Mutating a minibinder against a Zn-ribbon OB-fold protein

The surface this binder covers is a face of β-strands with loops along its edges, part of a Zn-ribbon domain-containing OB-fold protein from Burkholderiaceae. The binder has 87 residues and meets it mainly with three strands of its own, helped by a loop and its second helix. All structures and effects on binding described here are computed predictions, and none has been measured.

Target sequence: MNLVVFRCGQCDTVVFPARYFCPHCGVADWEAQVVEAGTIEETTAVRHRVGAQHGEAVHLATVRTTAGPRVIARLDKPMHAGDTLWLELDDAMRVLGHAARQSVPDPQIR

Starting binder: GPEAEVFTEMRERNGRPVLRLWVFPPGGPAFVLQYEAKGEGAEERAVRELIRRVREEASQYAPATVRRMLEALEELLAEVRAERAAQ

Modelled complex:
Amino acid sequence: MNLVVFRCGQCDTVVFPARYFCPHCGVADWEAQVVEAGTIEETTAVRHRVGAQHGEAVHLATVRTTAGPRVIARLDKPMHAGDTLWLELDDAMRVLGHAARQSVPDPQIR
Amino acid sequence: GPEAEVFTEMRERNGRPVLRLWVFPPGGPAFVLQYEAKGEGAEERAVRELIRRVREEASQYAPATVRRMLEALEELLAEVRAERAAQ
């Protein structure tokens, strides 16, 4: 799924996640905006503590999206601060980050 | 059913421990709570402060997410205390 962020129609403040009122101007007038990419600000490898199997790391990042807001992503492999990555949502609405652009359906088959 | 995934990370920044709690709720956006501590006992103090904060702010989250957050922090607290006792 596409990751979307929300731009205030009045003042152009961009937020993630969605909010009822714009935190800058107070208007409730939002435009959804698809975001495909971002830059890693910080990354880490963590082990799942509760019920987790030892030795398996999960890679996480804080990502500055190209639209401005910061999101937290799970990475499909180890990456570094400053790396560009591609963003999407999974079935659980988690933000996933990929080092390589995900394949898009061939438009001619649609 | 779906549960929040929660991870704890204790790392050092400028010589000070920084505790991060990474939370991935089911069906909602991920977030991080952070506490930077200093001085003796800083690691244990950071864990206790995040526990206090989660309890104070519990109404902002689903109850199941709060339970997972506190479970992760209480497990870390036990580990930090065990490490200190072994020193």

Every mutation is in the binder. Each variant is built on and compared with the baseline, the best design so far, and its mutations are dropped unless it becomes the new baseline. Because they come in groups, individual effects can only be inferred.

1. V32→R with R68→L is expected to enhance affinity. On the third strand, V32 rests against the target's I72, whereas the longer, positive arginine reaches the target's E42 and forms a salt bridge. Position 68, on the second helix, makes no lasting contact as either residue, so the bridge is the likelier cause. This variant becomes the baseline.

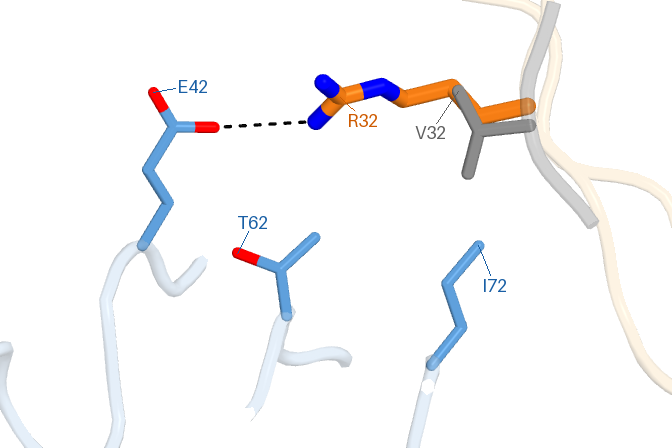
V32→R near the target's E42, T62 and I72, with the old side chain gray, the new one orange and target residues blue. Dashes in these pictures mark polar contacts in a single prediction; the description keeps to bonds found in a majority of the models.

2. F24→L and G27→N together should enhance affinity, by prediction. On the second strand, F24 lies against the target's L60, I72 and R74; leucine keeps L60, touches R94 and hydrogen-bonds to it through the backbone. Loop position 27 only grazes the target either way. The binder's E3 and P25 also gain backbone hydrogen bonds to R94, and P2 meets the target's A92, so the smaller side chain may let this edge settle closer. Both mutations join the baseline.

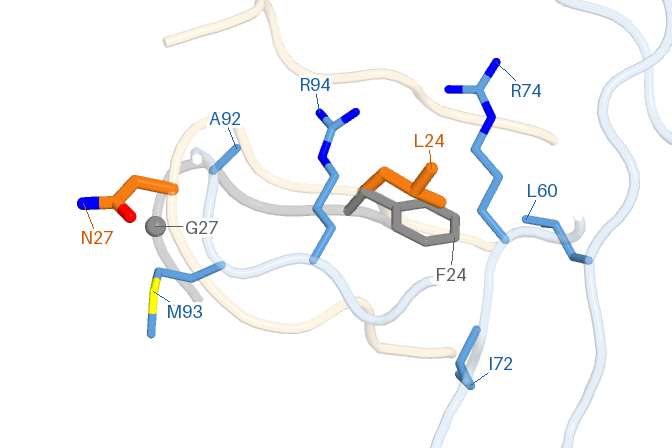
F24→L and G27→N with the target's L60, I72, R74, A92, M93 and R94.

3. P25→A with G28→K is expected to reduce affinity. In this loop, P25's backbone hydrogen bond to the target's R94 disappears, and the backbone bond to the target's A92 passes from G28 to N27. Proline and glycine may set a turn that their replacements hold less well.

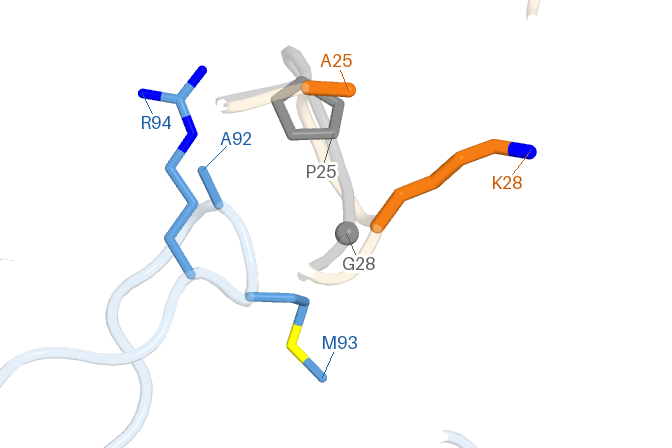
P25→A and G28→K beside the target's A92, M93 and R94.

4. For F7→L with E75→Y, the prediction is sharply reduced affinity. F7, on the first strand, spreads its ring across the target's V46, R47, H48 and V58, and leucine misses R47. Y75 on the helix leans on the target's R49, but the binder's N-terminus loses contacts with A92 and R94. Leucine probably covers this patch less fully than a flat ring.

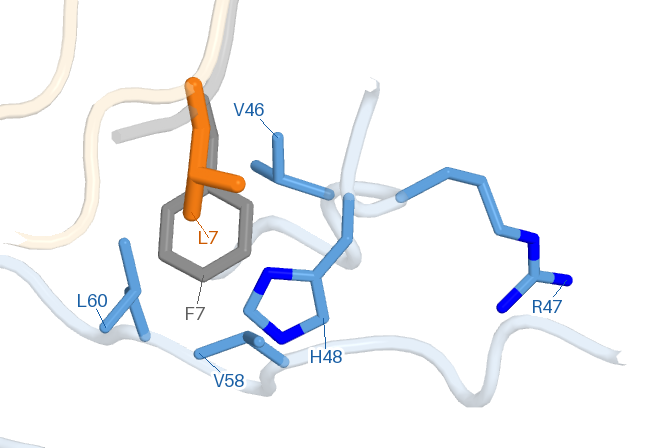
F7→L against the target's V46, R47, H48, V58 and L60.

5. L24→F and P25→W are expected to reduce affinity greatly. The baseline uses these positions to reach the target's L60 and R94, but the variant cannot be placed reliably, so there are no new contacts to read. Since the starting design accommodates F24, suspicion falls on the tryptophan or on the two bulky neighbors together.

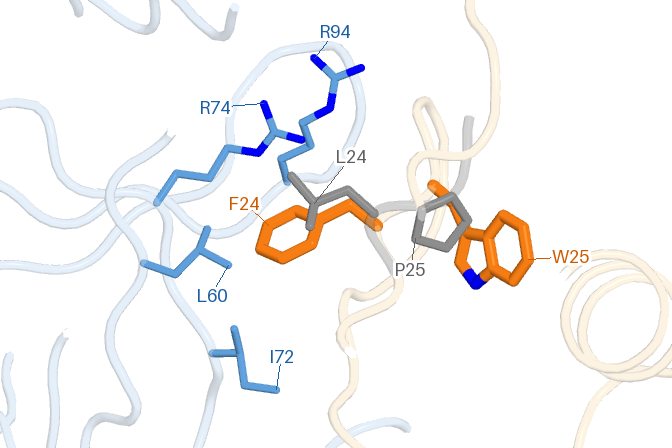
L24→F and P25→W near the target's L60, I72, R74 and R94.

6. With P2→D and V6→K, predicted affinity falls steeply. Aspartate gives up proline's contact with the target's A92, while K6 on the first strand brings a positive charge near the target's H48 and R49. The binder's E83 gains a salt bridge to R49, but E3 and L24 lose their backbone bonds to R94 and W22 leaves the target's T62, which suggests a general loosening.

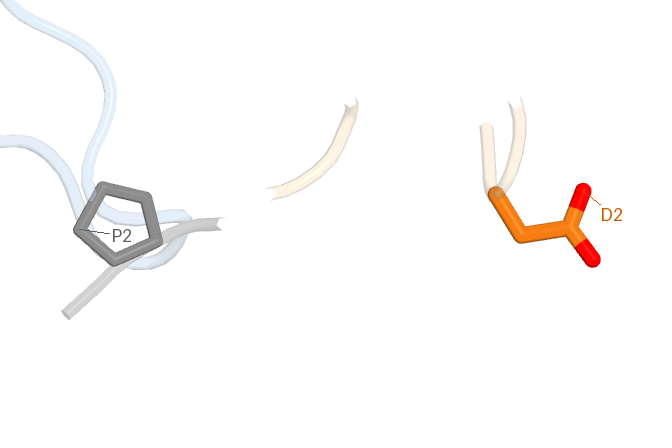
P2→D, with the old binder laid onto the new pose and no target residue close enough to draw.

7. The loop mutations P26→V, N27→E and P29→E are expected to reduce affinity severely. Positions 26 and 27 have little contact to lose, but P29 sits against the target's F16 and P17, and glutamate keeps only P17. Backbone bonds from the binder's L24 and G28 also go. A carboxylate seems a poor partner for those nonpolar rings, and removing two prolines may slacken the loop.

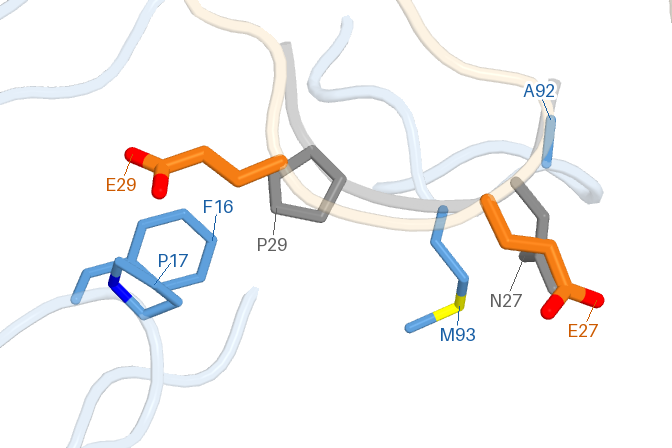
N27→E and P29→E near the target's F16, P17, A92 and M93.

8. Combining P2→F, F7→Y and E79→R lowers the expected affinity. F2 no longer holds the target's A92, and Y7 keeps V46, R47 and H48 but loses V58. On the helix, E79 pairs with the target's R49; arginine ends that salt bridge and would tend to repel its former partner.

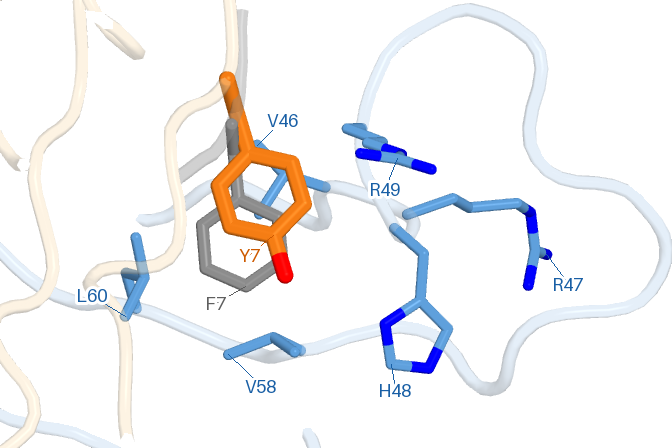
F7→Y among the target's V46, R47, H48, R49, V58 and L60.

9. E3→Q, F31→G and E71→Q are expected to reduce affinity. Position 3 loses its backbone bond to the target's R94, while 31 and 71 have little or no contact before or after. The whole binder shifts, pairing the backbone of its V6 and T8 with the target's R49 and R47 but losing contacts at A92, T62 and R94. Glycine may weaken the third strand, though the contacts do not reveal what drives the move.

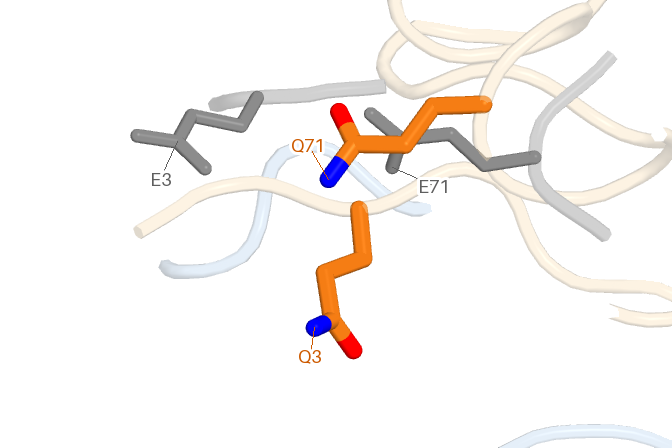
E3→Q and E71→Q, with the old binder laid onto the new pose and no target residue near enough to draw.

10. E3→D with F7→L brings a large predicted loss of affinity. Leucine now reaches only the target's V46 and H48, and D3 lacks the backbone bond to R94. The binder's E5 also loses its salt bridges to R74 and R94, as though the first strand were less firmly seated.

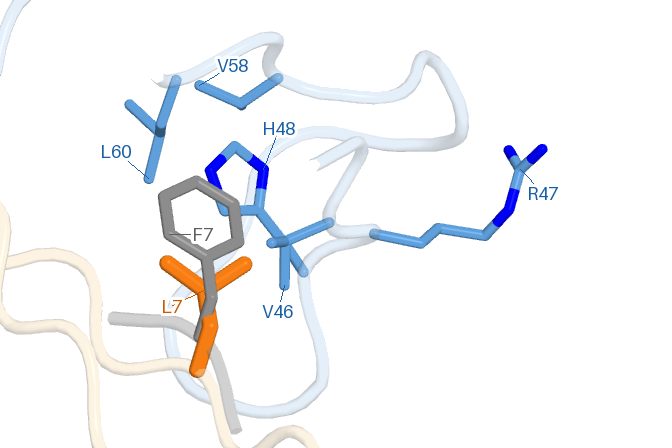
F7→L beside the target's V46, R47, H48, V58 and L60.

11. F7→E and R20→H are expected to reduce affinity markedly. Of the ring's partners on the target, glutamate retains only V46, putting charge on a partly nonpolar patch. On the second strand, the shorter and mostly neutral histidine loses R20's salt bridge to the target's E42. Either loss could be costly.

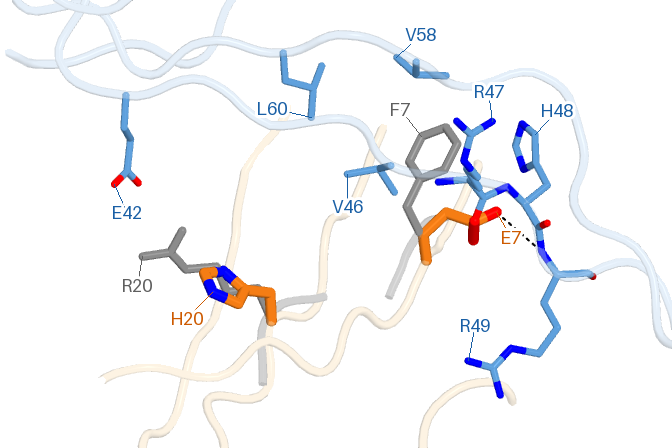
F7→E and R20→H with the target's E42, V46, R47, H48, V58 and L60.

12. L68→R, E75→D and E79→D, all on the second helix, are expected to enhance affinity. The restored R68 stays clear of the target, D75 still just brushes the target's R49 and V50, and D79 preserves the salt bridge to R49. Elsewhere the binder's R13 gains a bridge to the target's E42, while P2, E3 and E5 lose contacts with A92 and R94. The new bridge may help, but the contacts do not clearly explain the gain. This is the new baseline.

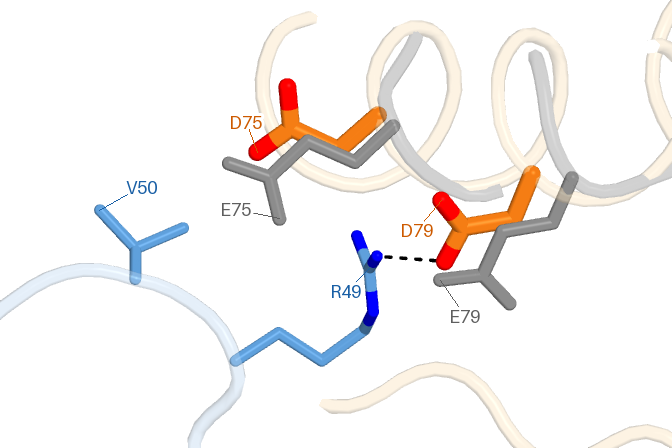
E75→D and E79→D near the target's R49 and V50.

13. Predicted affinity drops heavily with L24→D and A30→F. Aspartate trades leucine's contact with the target's L60 for a salt bridge to R94. In the loop, A30 touches only the target's I72, whereas phenylalanine also reaches L60, A73, R74 and R94. More contact need not mean a better fit: the ring may crowd the interface, and placing a charge beside L60 may cost more than the bridge returns.

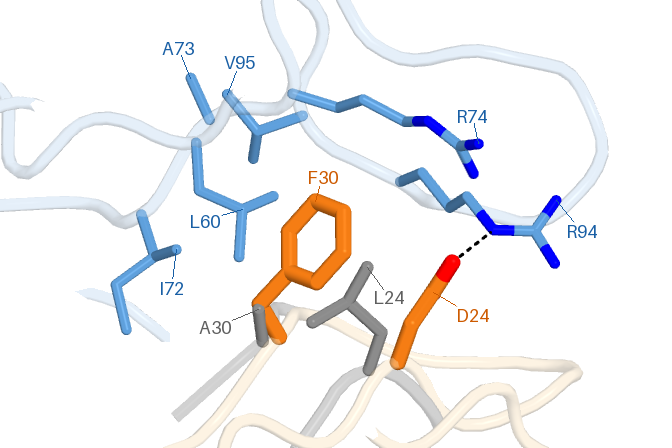
L24→D and A30→F with the target's L60, I72, A73, R74 and R94.

14. F7→Y with D79→E is expected to reduce affinity. Tyrosine keeps all of phenylalanine's partners, but E79 does not hold the target's R49 here, although it does in earlier designs. The binder's E5 also leaves the target's H48, while bonds to R94 return. The lost bridge or the added hydroxyl could be responsible.

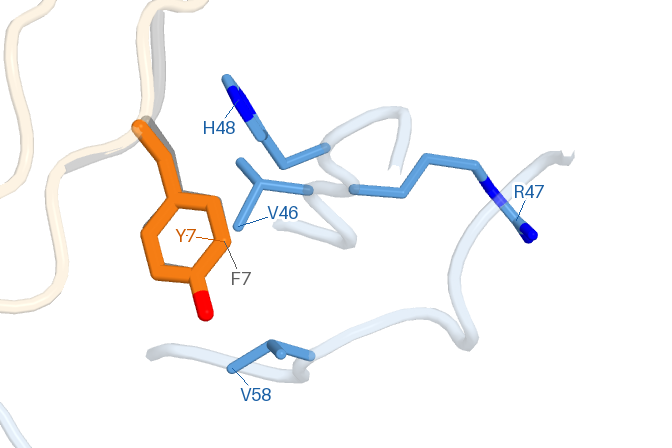
F7→Y against the target's V46, R47, H48 and V58.

15. P29→E, R32→K and D75→N should reduce affinity considerably, according to the prediction. Lysine preserves the salt bridge to the target's E42, and N75 settles against its R49. Glutamate again loses the target's F16, and the backbone bond from the binder's G28 slips from A92 to M93. The echo of variant 7 points toward the loss of P29.

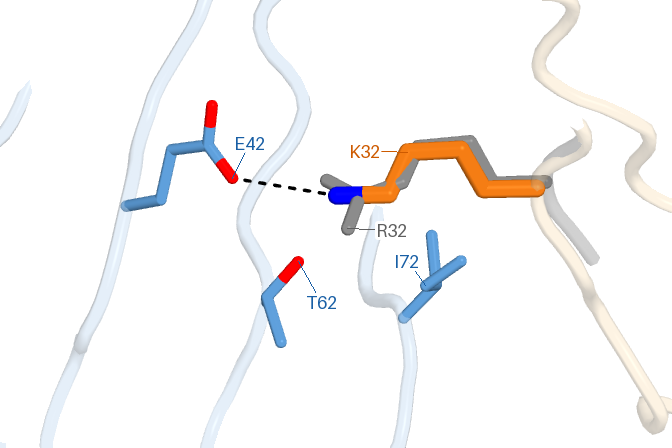
R32→K near the target's E42, T62 and I72.

16. F7→L with D75→S is expected to reduce affinity strongly. Leucine once more misses the target's R47, while serine, like aspartate, only skims R49 and V50. Removing a negative charge near R49 may matter, but the large predicted loss in each F7→L variant implicates the missing ring.

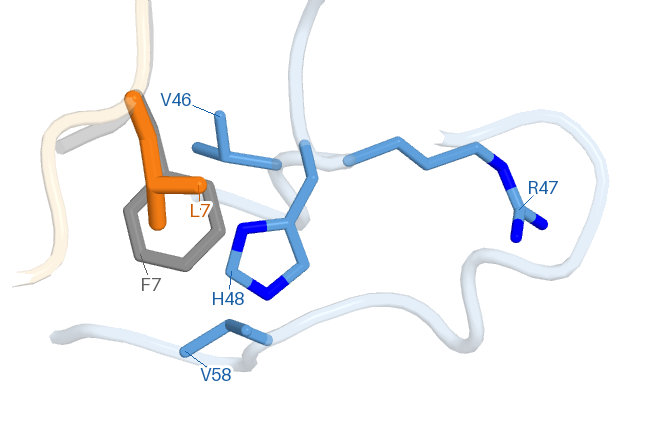
F7→L with the target's V46, R47, H48 and V58.

17. F7→H and F31→Y give a much lower predicted affinity. Histidine touches the target's V46 and R47 and hydrogen-bonds to the R47 backbone, but abandons H48 and V58. Position 31 remains marginal, and the first strand loses contacts with the target's R74, T44 and E42. A smaller, polar ring appears to be no substitute for phenylalanine.

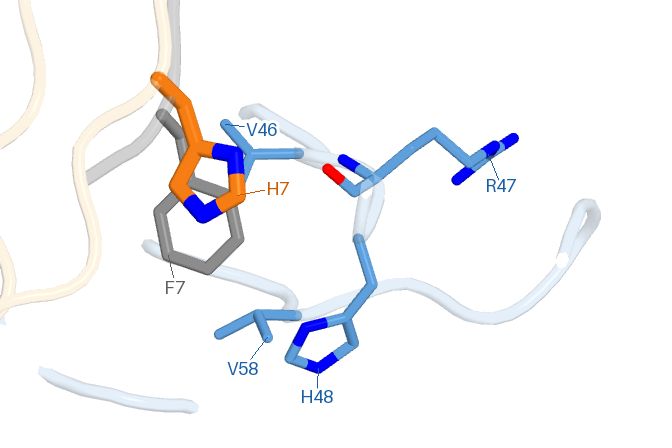
F7→H beside the target's V46, R47, H48 and V58.

18. R11→Y with D75→E is expected to reduce affinity. R11, on the first strand, only grazes the target's T43, and tyrosine makes no lasting contact; position 75 stays peripheral. The binder's R13 loses its salt bridge to the target's E42, so the effect may be indirect.

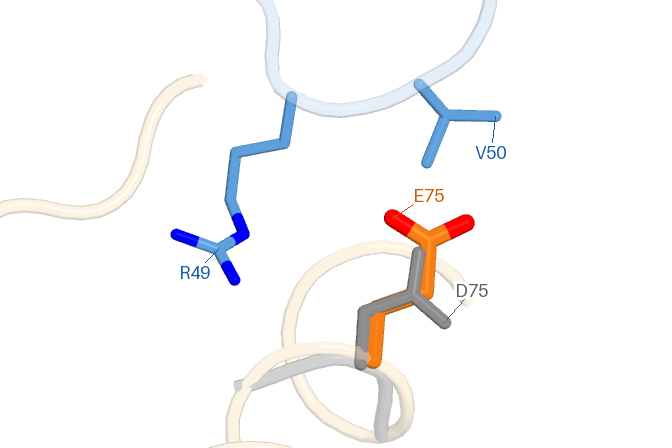
D75→E near the target's R49 and V50.

19. For F7→M with D79→E, a large reduction in affinity is expected. Methionine, like leucine, misses the target's R47, and E79 touches V50 instead of pairing with R49. The first strand also loses contacts with the target's H48, T44 and E42. Variant 14 shares D79→E and suffers less, which suggests that position 7 prefers an aromatic ring to a flexible hydrophobic chain.

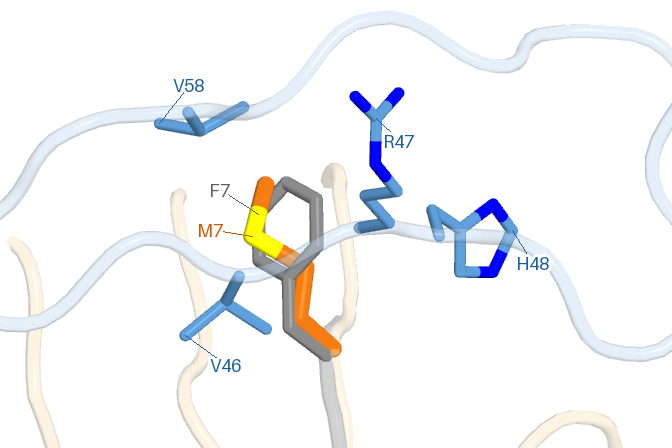
F7→M against the target's V46, R47, H48 and V58.

The best design overall is variant 12, which differs from the start by F24→L, G27→N, V32→R, E75→D and E79→D. Its interface is modelled with confidence, and its predicted affinity is far better than the starting design's.

Final binder: GPEAEVFTEMRERNGRPVLRLWVLPPNGPAFRLQYEAKGEGAEERAVRELIRRVREEASQYAPATVRRMLEALEDLLADVRAERAAQ

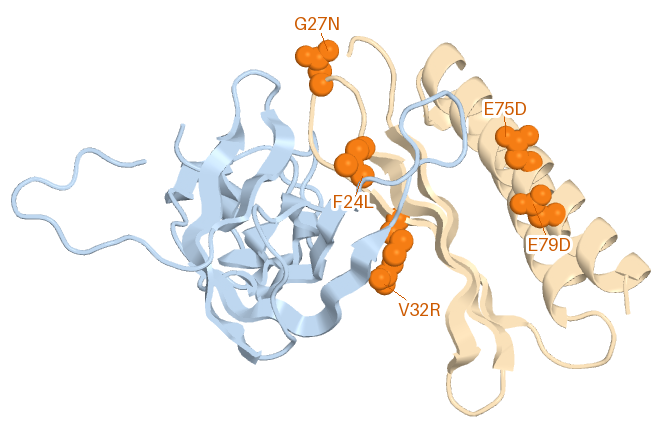
The final complex, with the target pale blue, the binder pale orange and side chains that differ from the start as orange spheres.

For this target, the predictions favor a hydrophobic center ringed by complementary charges. Phenylalanine at binder position 7 covers the target's V46, R47, H48 and V58; every variant replacing it fares worse, those with tyrosine least so. The binder's W22, never mutated here, lies across T44, L60, T62 and I72, with L24 on L60 and the small A30 on I72. In the loop, the favored arrangement has P25 and G28 retained, G28 backbone-bonded to the target's A92, and P29 against F16 and P17.

Around the rim, the target's E42 is met by arginines at binder positions 13, 20 and 32, and its R49 by an acid at 79, preferably aspartate in the final setting. The binder's E5 engages the target's H48 and R74, and E9 hydrogen-bonds to T44. The predictions argue against nonaromatic or strongly polar residues at 7, acids at 24 or 29, a positive charge at 79, and probably bulky rings at 25 or 30, even when such changes add contacts.